User: The target is dodecin.

Target sequence: MPEGSVARVTEISARSDTSFEDAVKTGLARAEETLRGVKSAWIKEQSVDVDQGGIVAYRVNMLVTFVLE

Starting antibody Fv: VH: QVQLVQSGAEVKKPGASVKVSCKAFGYTFTEYFIHWVRQAPGQGLEWVGWIYIRLAVPKYAQKFQGRVTMTRDTSISTAYMELSRLRSDDTAVYYCARMRPIDGSEDKDVWGQGTMVTVSS VL: DIQMTQSPSSVSASVGDRVTIACRASQDISNRLNWYQQRPGKAPQLLIYAASNLDSGVPSRFSGSGSGTDFTLTINSLQPEDFATYYCQQRDFNSSTFGGGTKLEIK

In silico complex, binder last:
């Protein structure tokens, strides 16, 4: 981050039926729609939902850092 | 000034692929989505999908899933839409657009001029 | 995908008339509904975003209303430049869908 800049950290929960990578990427896309300047995300936790057919959802909670303008 | 400039008209045969480009000017390209919308002659608007530029994350309309690929090159501020296995009913004008964000932003809609893709035998 | 049903498909009207165009979503989309105007040979232009907010520079004779599944575009006192095709668009994050369009023709 540039010297003197301010960042916001926001917790985001995201899910994907495909993968953890997709959940993260989709969550960051949604975060950018609200506040531009997505810089980084700390992965707080991950989980899966399991059904008769196996894993049916991938979940991630993350702390997303934005650089404020 | 914010502007989207698209590649020129294409004529293709059925079964071929087409790749349309959309060059962005006047804004921070990576902070936005690019939407692709098509319009067959005399028909309505049809959303094809969007791409989140920063991470190249796309979402496609179900109708195009498996035939469309959206990409970008951030070094030249250009988004691309590639449509494969073309059929005559893919004949349309293809638009790129930086659409107003869903939440809270004052950013204006910006549309490219459109690219005519003609698919004929 | 969310389906958008737009009616009527066409309407004939005179300069000065009031015209109402309807759009119905197949599921609740809250206020995530835009209205576009398109003149022949031109790219669409945004008129209304978030169901009821006029885009910058859009004349006040245009208004939008509705929430949930039922939405309306109203044009008060039609002007010659208003004869065009109008589309609603739903803006779910995962997808977007346009209505079939309403062609507004001069009577």

Expert: Every structure and binding effect here is a computational prediction of the interface, not a measurement.

User: Number each chain sequentially, with H: and L: for the antibody's heavy and light chains and no prefix for the target. What does H:F33K + H:Y52N + H:K59Q + H:D107E do?

Expert: Predicted affinity is lower than for the starting design. There, H:F33 rests against A29 and E33, while H:Y52 covers L28 and A29 and hydrogen-bonds to E32. H:D107 forms a salt bridge with R36, and H:K59 grazes T26. Stripping two aromatic rings from the target's helix is a plausible cost, but the candidate has no reliable pose to show its new contacts.

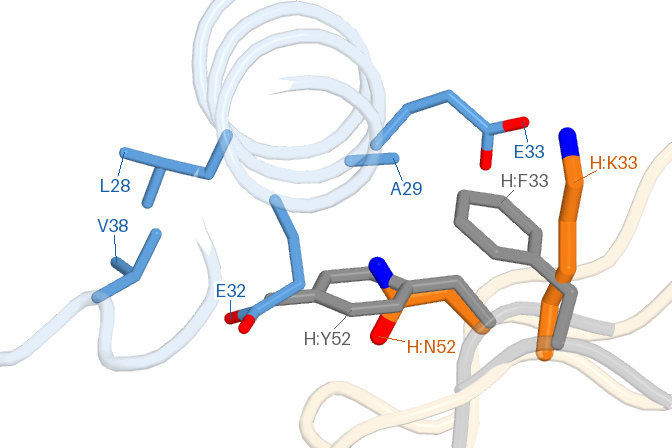
H:Y52N and H:F33K are overlaid on the earlier pose near L28, A29, E32 and E33, with old side chains gray, new ones orange and target residues blue. Only one of the repeated predictions is pictured each time, with dashes for its possible hydrogen bonds; a bond that most other predictions lack is treated as absent in the text.

User: What about H:R54H + H:L55F + H:I102V + H:D107I?

Expert: This is predicted to diminish binding. It removes the charged side chains behind two salt bridges, H:R54 to E32 and H:D107 to R36. It also reshapes H:L55, which lies against K25 and L28, and H:I102, which meets E33. The new arrangement is uncertain, so lost charge pairing is only a likely explanation.

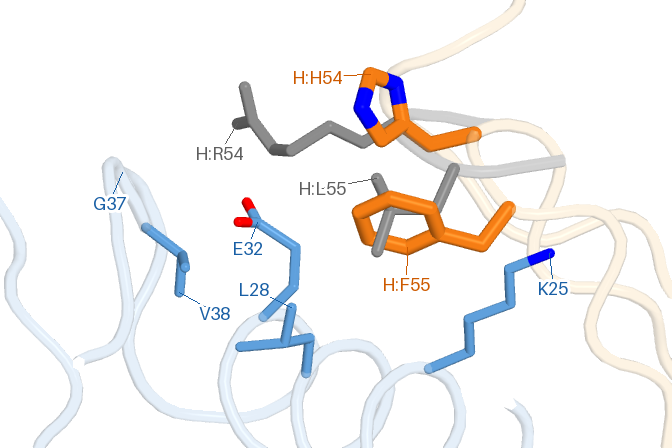
H:L55F and H:R54H are shown with K25, L28 and E32.

User: How does H:E31D + H:Y32L + H:D103Y + H:D107N fare?

Expert: Its predicted affinity is lower. H:E31, H:Y32 and H:D107 all contact R36 in the starting design, while H:D103 skims E33 and T34. Losing both a ring and a negative charge around that arginine may hurt, though the candidate cannot be placed with confidence.

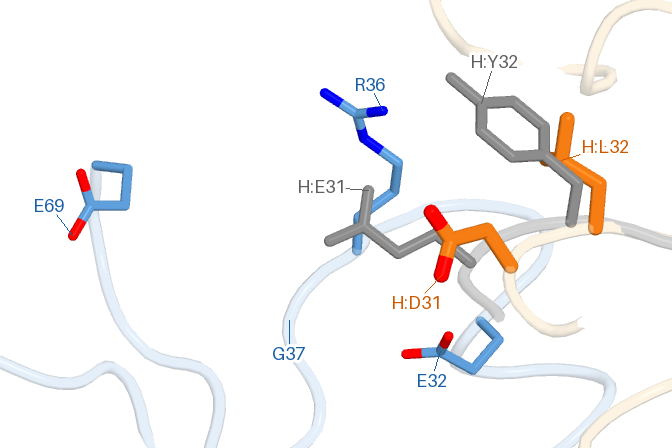
H:E31D and H:Y32L appear with E32, R36 and E69.

User: And H:F33V + H:D107Q + L:R91H + L:F93W?

Expert: Predicted affinity is lower here too. The substitutions take away the charges that pair H:D107 with R36 and L:R91 with E33. They also shrink H:F33 and enlarge L:F93, two rings that touch A29. Without a dependable pose, I cannot tell whether charge or fit matters more.

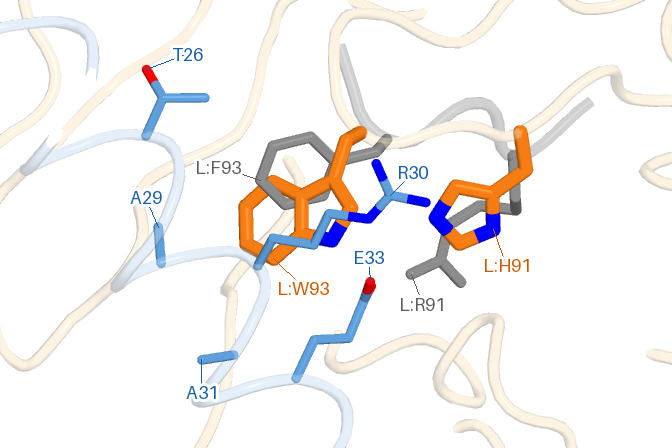
L:F93W and L:R91H are drawn with A29, R30 and E33.

User: What happens with H:Y32G + H:L55K + H:V57P + H:P101D?

Expert: The set is predicted to diminish binding. Glycine deletes the ring that meets R36, and proline replaces a valine touching K25. Lysine at H:55 could bring like charges together at K25, as could aspartate at H:101 near E33. These are inferences from the old contacts, since the new ones are unresolved.

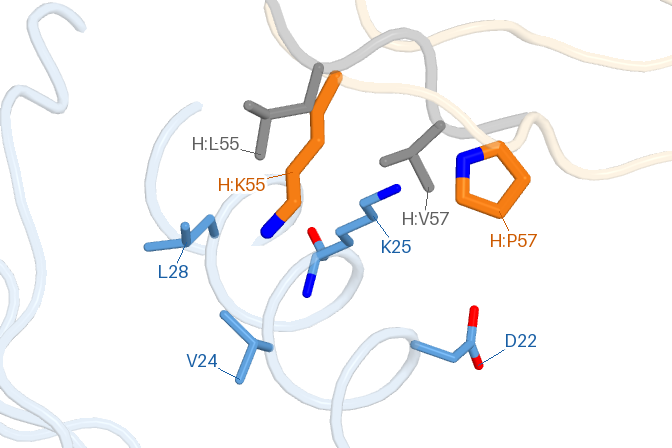
H:L55K and H:V57P are superimposed on the earlier pose near K25 and L28.

User: What does H:I102L do alone?

Expert: It lowers predicted affinity. H:I102 lies against E33 and makes a backbone hydrogen bond to it. Leucine is the same size but branches farther from the backbone, which may fit poorly in this version of CDR-H3. No trustworthy pose is available to check that.

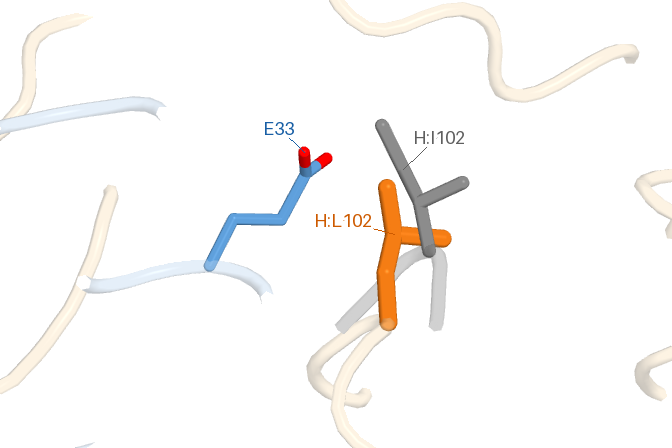
H:I102L is shown beside E33.

User: And L:F93Y?

Expert: That substitution is predicted to diminish binding. The phenylalanine sits against A29 and R30, where an added hydroxyl might lack room or a hydrogen-bond partner. Where the tyrosine ends up is unclear.

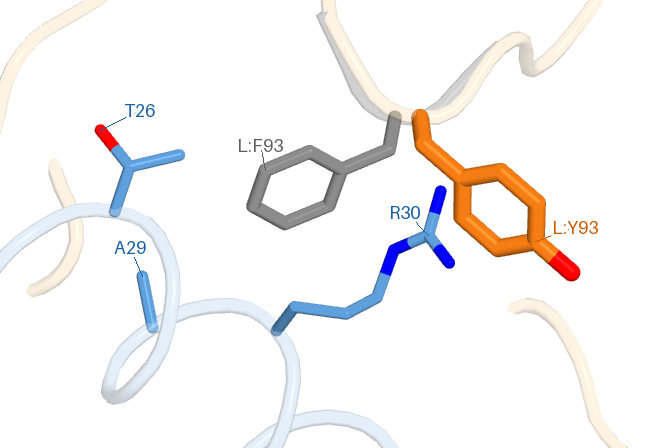
L:F93Y is laid onto the earlier pose by T26, A29 and R30.

User: How about H:E31P + H:P101K + H:D103E + L:R32K?

Expert: Predicted affinity is higher, and this candidate becomes the running best. Where H:P101 only brushes E33, H:K101 lies against it and hydrogen-bonds to the backbone of E32. A long, positive side chain plausibly suits this acidic stretch. H:E31P gives up contact with R36 but removes a negative charge near E69. H:E103 just reaches T34, and L:32 has no stable target contact before or after. All four carry forward, and their separate contributions are unknown.

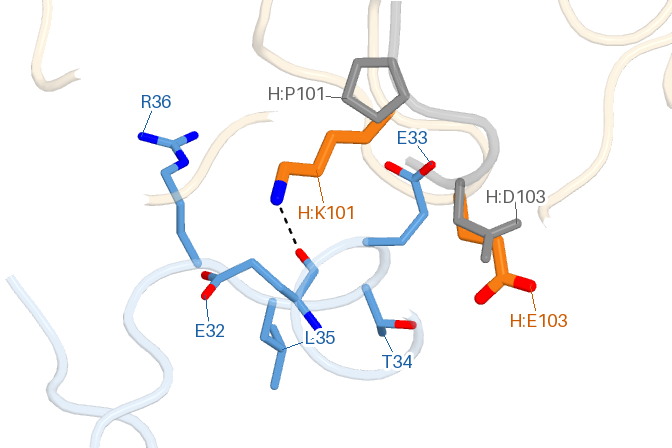
H:P101K and H:D103E appear with E32, E33 and T34.

User: From there, what does H:F33N + H:Y52K + H:L55I + H:E103I do?

Expert: Predicted affinity is far lower. In the running best, H:F33, H:Y52 and H:L55 together cover K25, L28, A29, E32 and E33, whereas H:E103 contributes little contact. Polar replacements for both rings probably dismantle that cover, although the resulting geometry is uncertain.

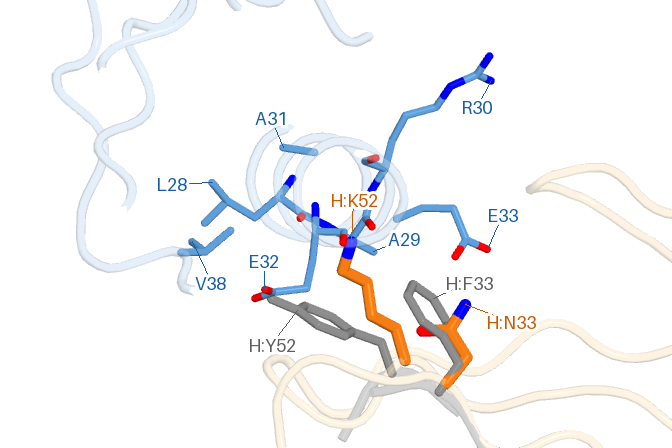
H:Y52K and H:F33N are overlaid on the earlier pose with L28, A29, E32 and E33.

User: What about H:P31D + H:R54K + H:K101R + H:G104D?

Expert: This candidate is predicted to diminish binding. H:R54 pairs with the side chain of E32 and H:K101 with its backbone, and swapping arginine and lysine keeps charge while altering reach and hydrogen-bond geometry. Acids also arrive at H:31, near E32, and at H:104, previously without a lasting contact. With no credible pose, the cause stays open.

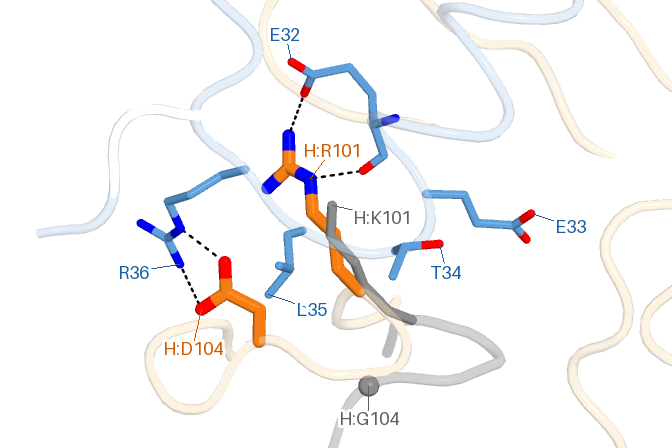
H:K101R and H:G104D are shown with E32, E33 and R36.

User: And H:Y32N + H:F33S + H:I102V + H:E103D?

Expert: Much lower predicted affinity results. Every side chain gets smaller: H:Y32, which hydrogen-bonds to R36, H:F33, which spans A29, E32 and E33, H:I102 on E33, and H:E103 at the edge of T34. Lost packing is a reasonable guess, but the modelled placement is unreliable.

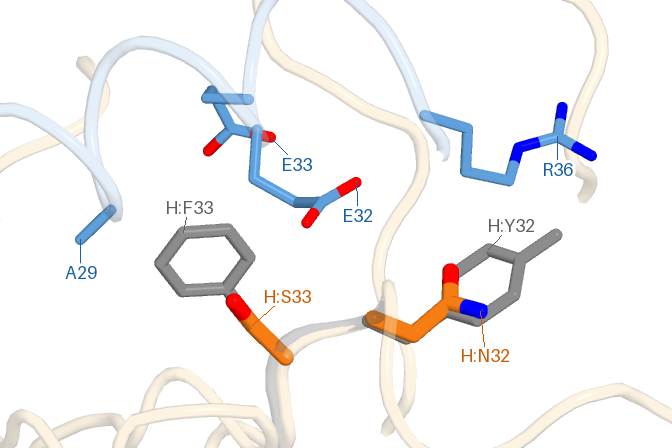
H:F33S and H:Y32N are superimposed on the earlier pose with A29, E32, E33 and R36.

User: What is the effect of L:R91L?

Expert: It is predicted to diminish binding sharply. L:R91 forms a salt bridge with E33 in the starting design but hardly touches it in the running best, so direct contact does not explain a loss this large. The arginine may offset nearby negative charge or support the loops. The leucine variant has no well-defined pose.

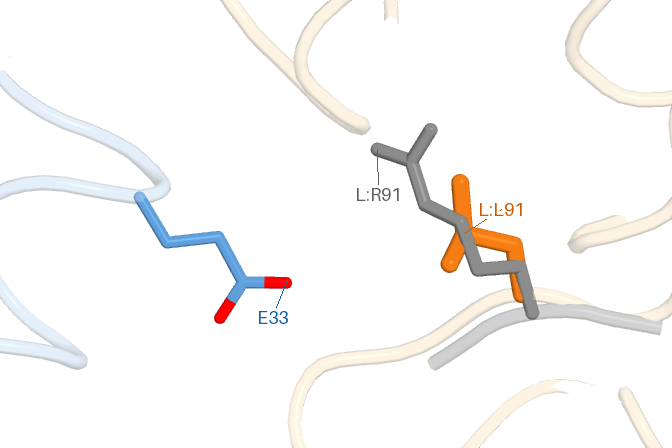
L:R91L is drawn with E33.

User: How does H:I102L + H:G104D + H:S105P + H:K108E fare?

Expert: It is predicted to boost binding, and all four substitutions enter the running best. Unlike the glycine it replaces, H:D104 engages the target, resting against L35 and R36 and forming a salt bridge with R36. H:L102 keeps the packing on E33 and makes a backbone-to-backbone hydrogen bond with it. Nearby, H:E103 gains a similar bond with T34, and H:K101 reaches L35 and R36. H:105 and H:108 lack steady target contacts before and after, but may shape the loop. H:I102L is unfavorable alone on the starting design, so its effect either depends on its neighbors or is outweighed here.

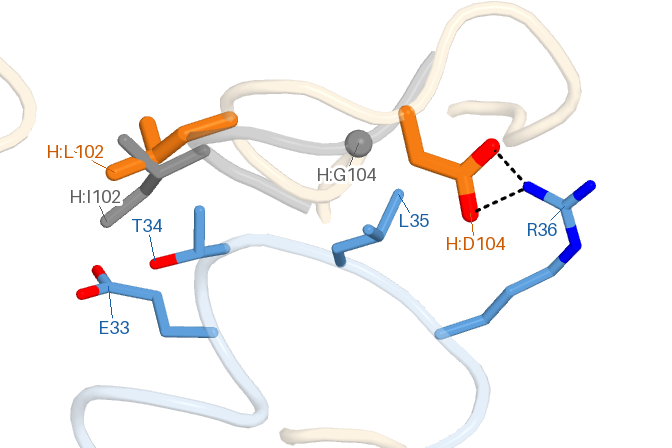
H:I102L and H:G104D appear with E33, T34, L35 and R36, with the old binder laid onto the new pose.

User: What does H:P58I do?

Expert: Predicted affinity is higher, making this the running best. Neither residue at H:58 holds a contact with the target, but neighboring H:V57 gains one with A29. The benefit seems indirect: removing proline's backbone constraint may let CDR-H2 settle against the helix.

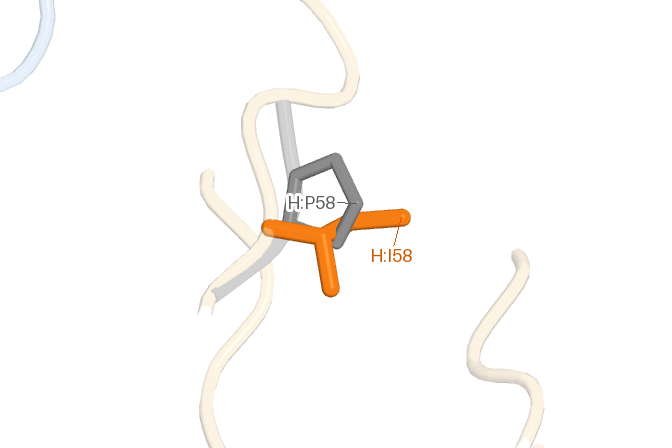
H:P58I is shown with no target residue close enough to draw.

User: And H:P31D?

Expert: This one is predicted to diminish binding. Both residues merely graze E32, but the surroundings change. H:Y52 loses its contact with L28 and its hydrogen bond to E32, and H:R54 loses its salt bridge to E32. That glutamate instead pairs with H:K101 and touches H:F33, apparently a poor trade. The added negative charge or the loss of proline's rigidity could drive the shift.

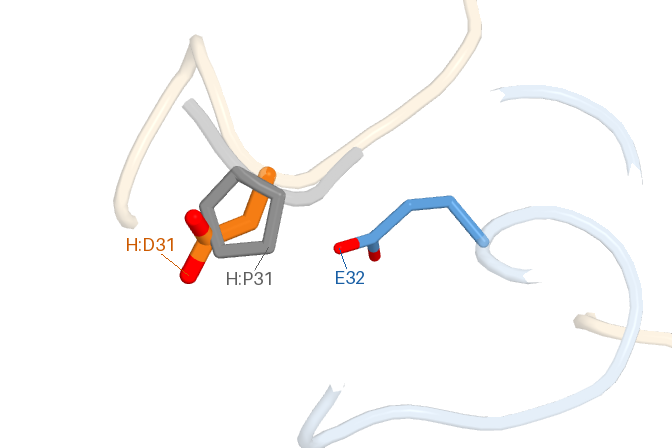
H:P31D is drawn beside E32.

User: What about H:P31A + H:F33L + H:L55I + L:F93Y?

Expert: Predicted affinity is lower. H:L33 touches E32 and E33 but loses A29, H:I55 keeps K25 but loses L28, and L:Y93 only skims R30 where phenylalanine covers T26, A29 and R30. H:31 remains marginal. Also gone are the H:R54 salt bridge and the packing of H:V57 on A29 and H:L102 on E33. New contacts from H:H35 to E33, H:W50 to A29 and H:K101 to E32 apparently fail to make up for the thinner coverage of the helix.

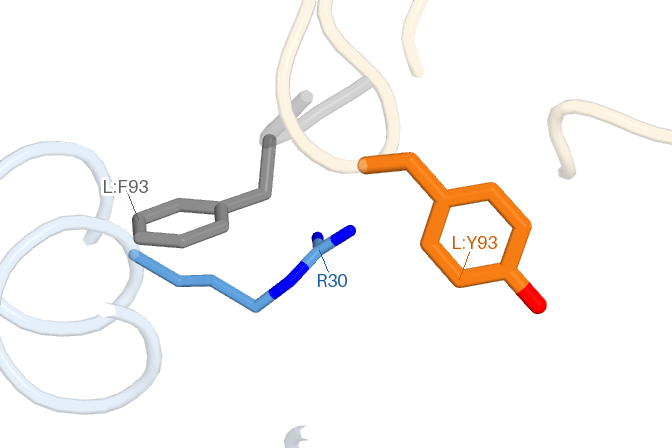
L:F93Y is shown with R30, with the old binder overlaid on the new pose.

User: How does H:P31A + H:F33Y + H:Y52F + H:L102I compare?

Expert: Its predicted affinity is far lower. H:F52 stays on A29 and E32 but loses L28 and, lacking a hydroxyl, the hydrogen bond to E32. H:Y33 adds contact with E32 and a hydrogen bond to the backbone of A29, and H:K101 gains a salt bridge with E32. Contacts at H:31 and H:102 are unchanged. The losses at H:52 are a plausible contributor, but the contacts do not fully explain the size of the drop.

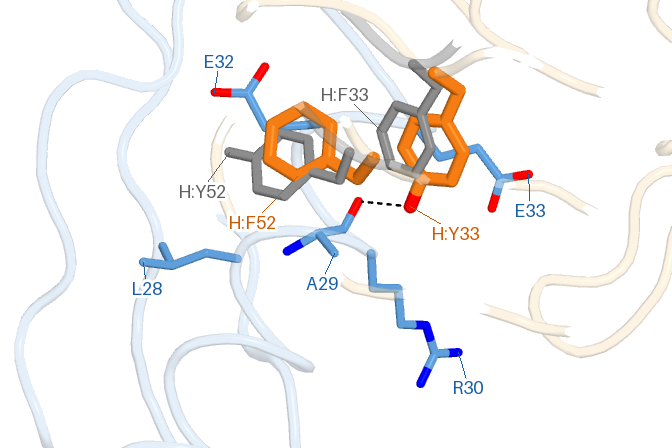
H:F33Y and H:Y52F appear with L28, A29, E32 and E33.

User: What happens with H:F33Y + H:R54I + H:L102F + L:F93M?

Expert: The combination is predicted to diminish binding greatly. Isoleucine cannot replace the salt bridge from H:R54 to E32, and methionine lacks the flat ring that L:F93 sets against T26, A29 and R30. Larger residues at H:33 and H:102 might also crowd E33. The pose is too uncertain to confirm any of this.

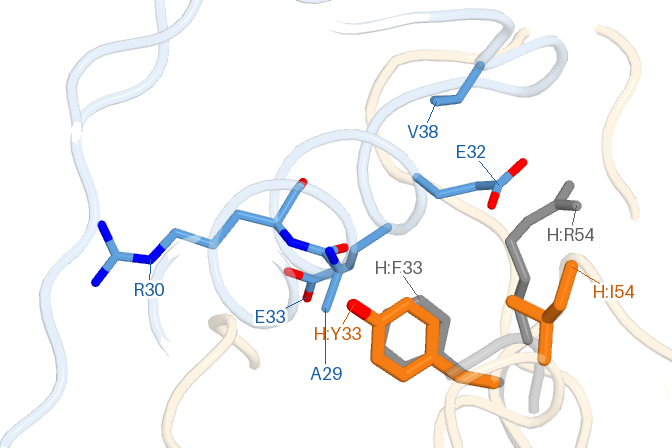
H:F33Y and H:R54I are laid onto the earlier pose near A29, E32 and E33.

User: Which design is best overall, and what does this target want from a binder?

Expert: The best carries H:E31P + H:P58I + H:P101K + H:I102L + H:D103E + H:G104D + H:S105P + H:K108E + L:R32K. Its predicted affinity is far higher than the starting design's, and its interface is modelled with confidence.

Final sequence: VH: QVQLVQSGAEVKKPGASVKVSCKAFGYTFTPYFIHWVRQAPGQGLEWVGWIYIRLAVIKYAQKFQGRVTMTRDTSISTAYMELSRLRSDDTAVYYCARMRKLEDPEDEDVWGQGTMVTVSS VL: DIQMTQSPSSVSASVGDRVTIACRASQDISNKLNWYQQRPGKAPQLLIYAASNLDSGVPSRFSGSGSGTDFTLTINSLQPEDFATYYCQQRDFNSSTFGGGTKLEIK

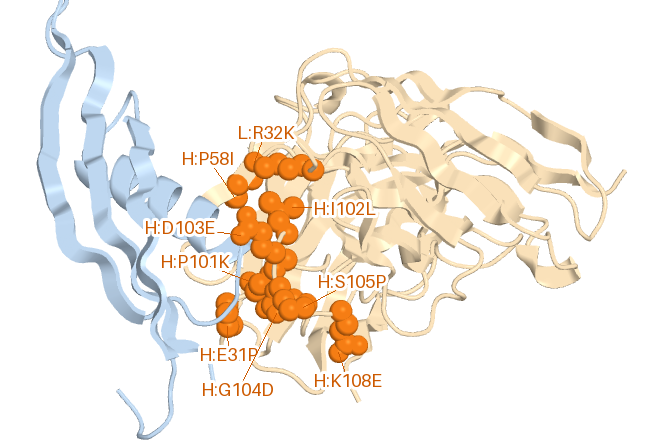
The whole complex is shown with the target pale blue, the binder pale orange and side chains that differ from the start as orange spheres.

The predictions favor aromatic and aliphatic side chains over the helix around A29: phenylalanine at H:33 and L:93, tyrosine at H:52, leucine at H:55 and valine at H:57. They also favor hydrogen-bond donors and positive charge around E32, with H:Y52 donating a hydrogen bond, H:R54 forming a salt bridge and H:K101 reaching its backbone.

At the end of the helix and the loop beyond, the favored CDR-H3 combines backbone pairing with acidic side chains. H:L102 and H:E103 hydrogen-bond to the backbones of E33 and T34, H:E103 pairs with R8, and H:D104 pairs with R36, which H:E106 also touches.

Some preferences involve little direct contact: single substitutions favor proline over aspartate at H:31, isoleucine over proline at H:58 and arginine over leucine at L:91. The predictions argue against a hydroxyl on L:F93, and against replacing H:F33, H:Y52, H:R54 or H:L55, even conservatively, though the evidence for those four comes only from combined substitutions.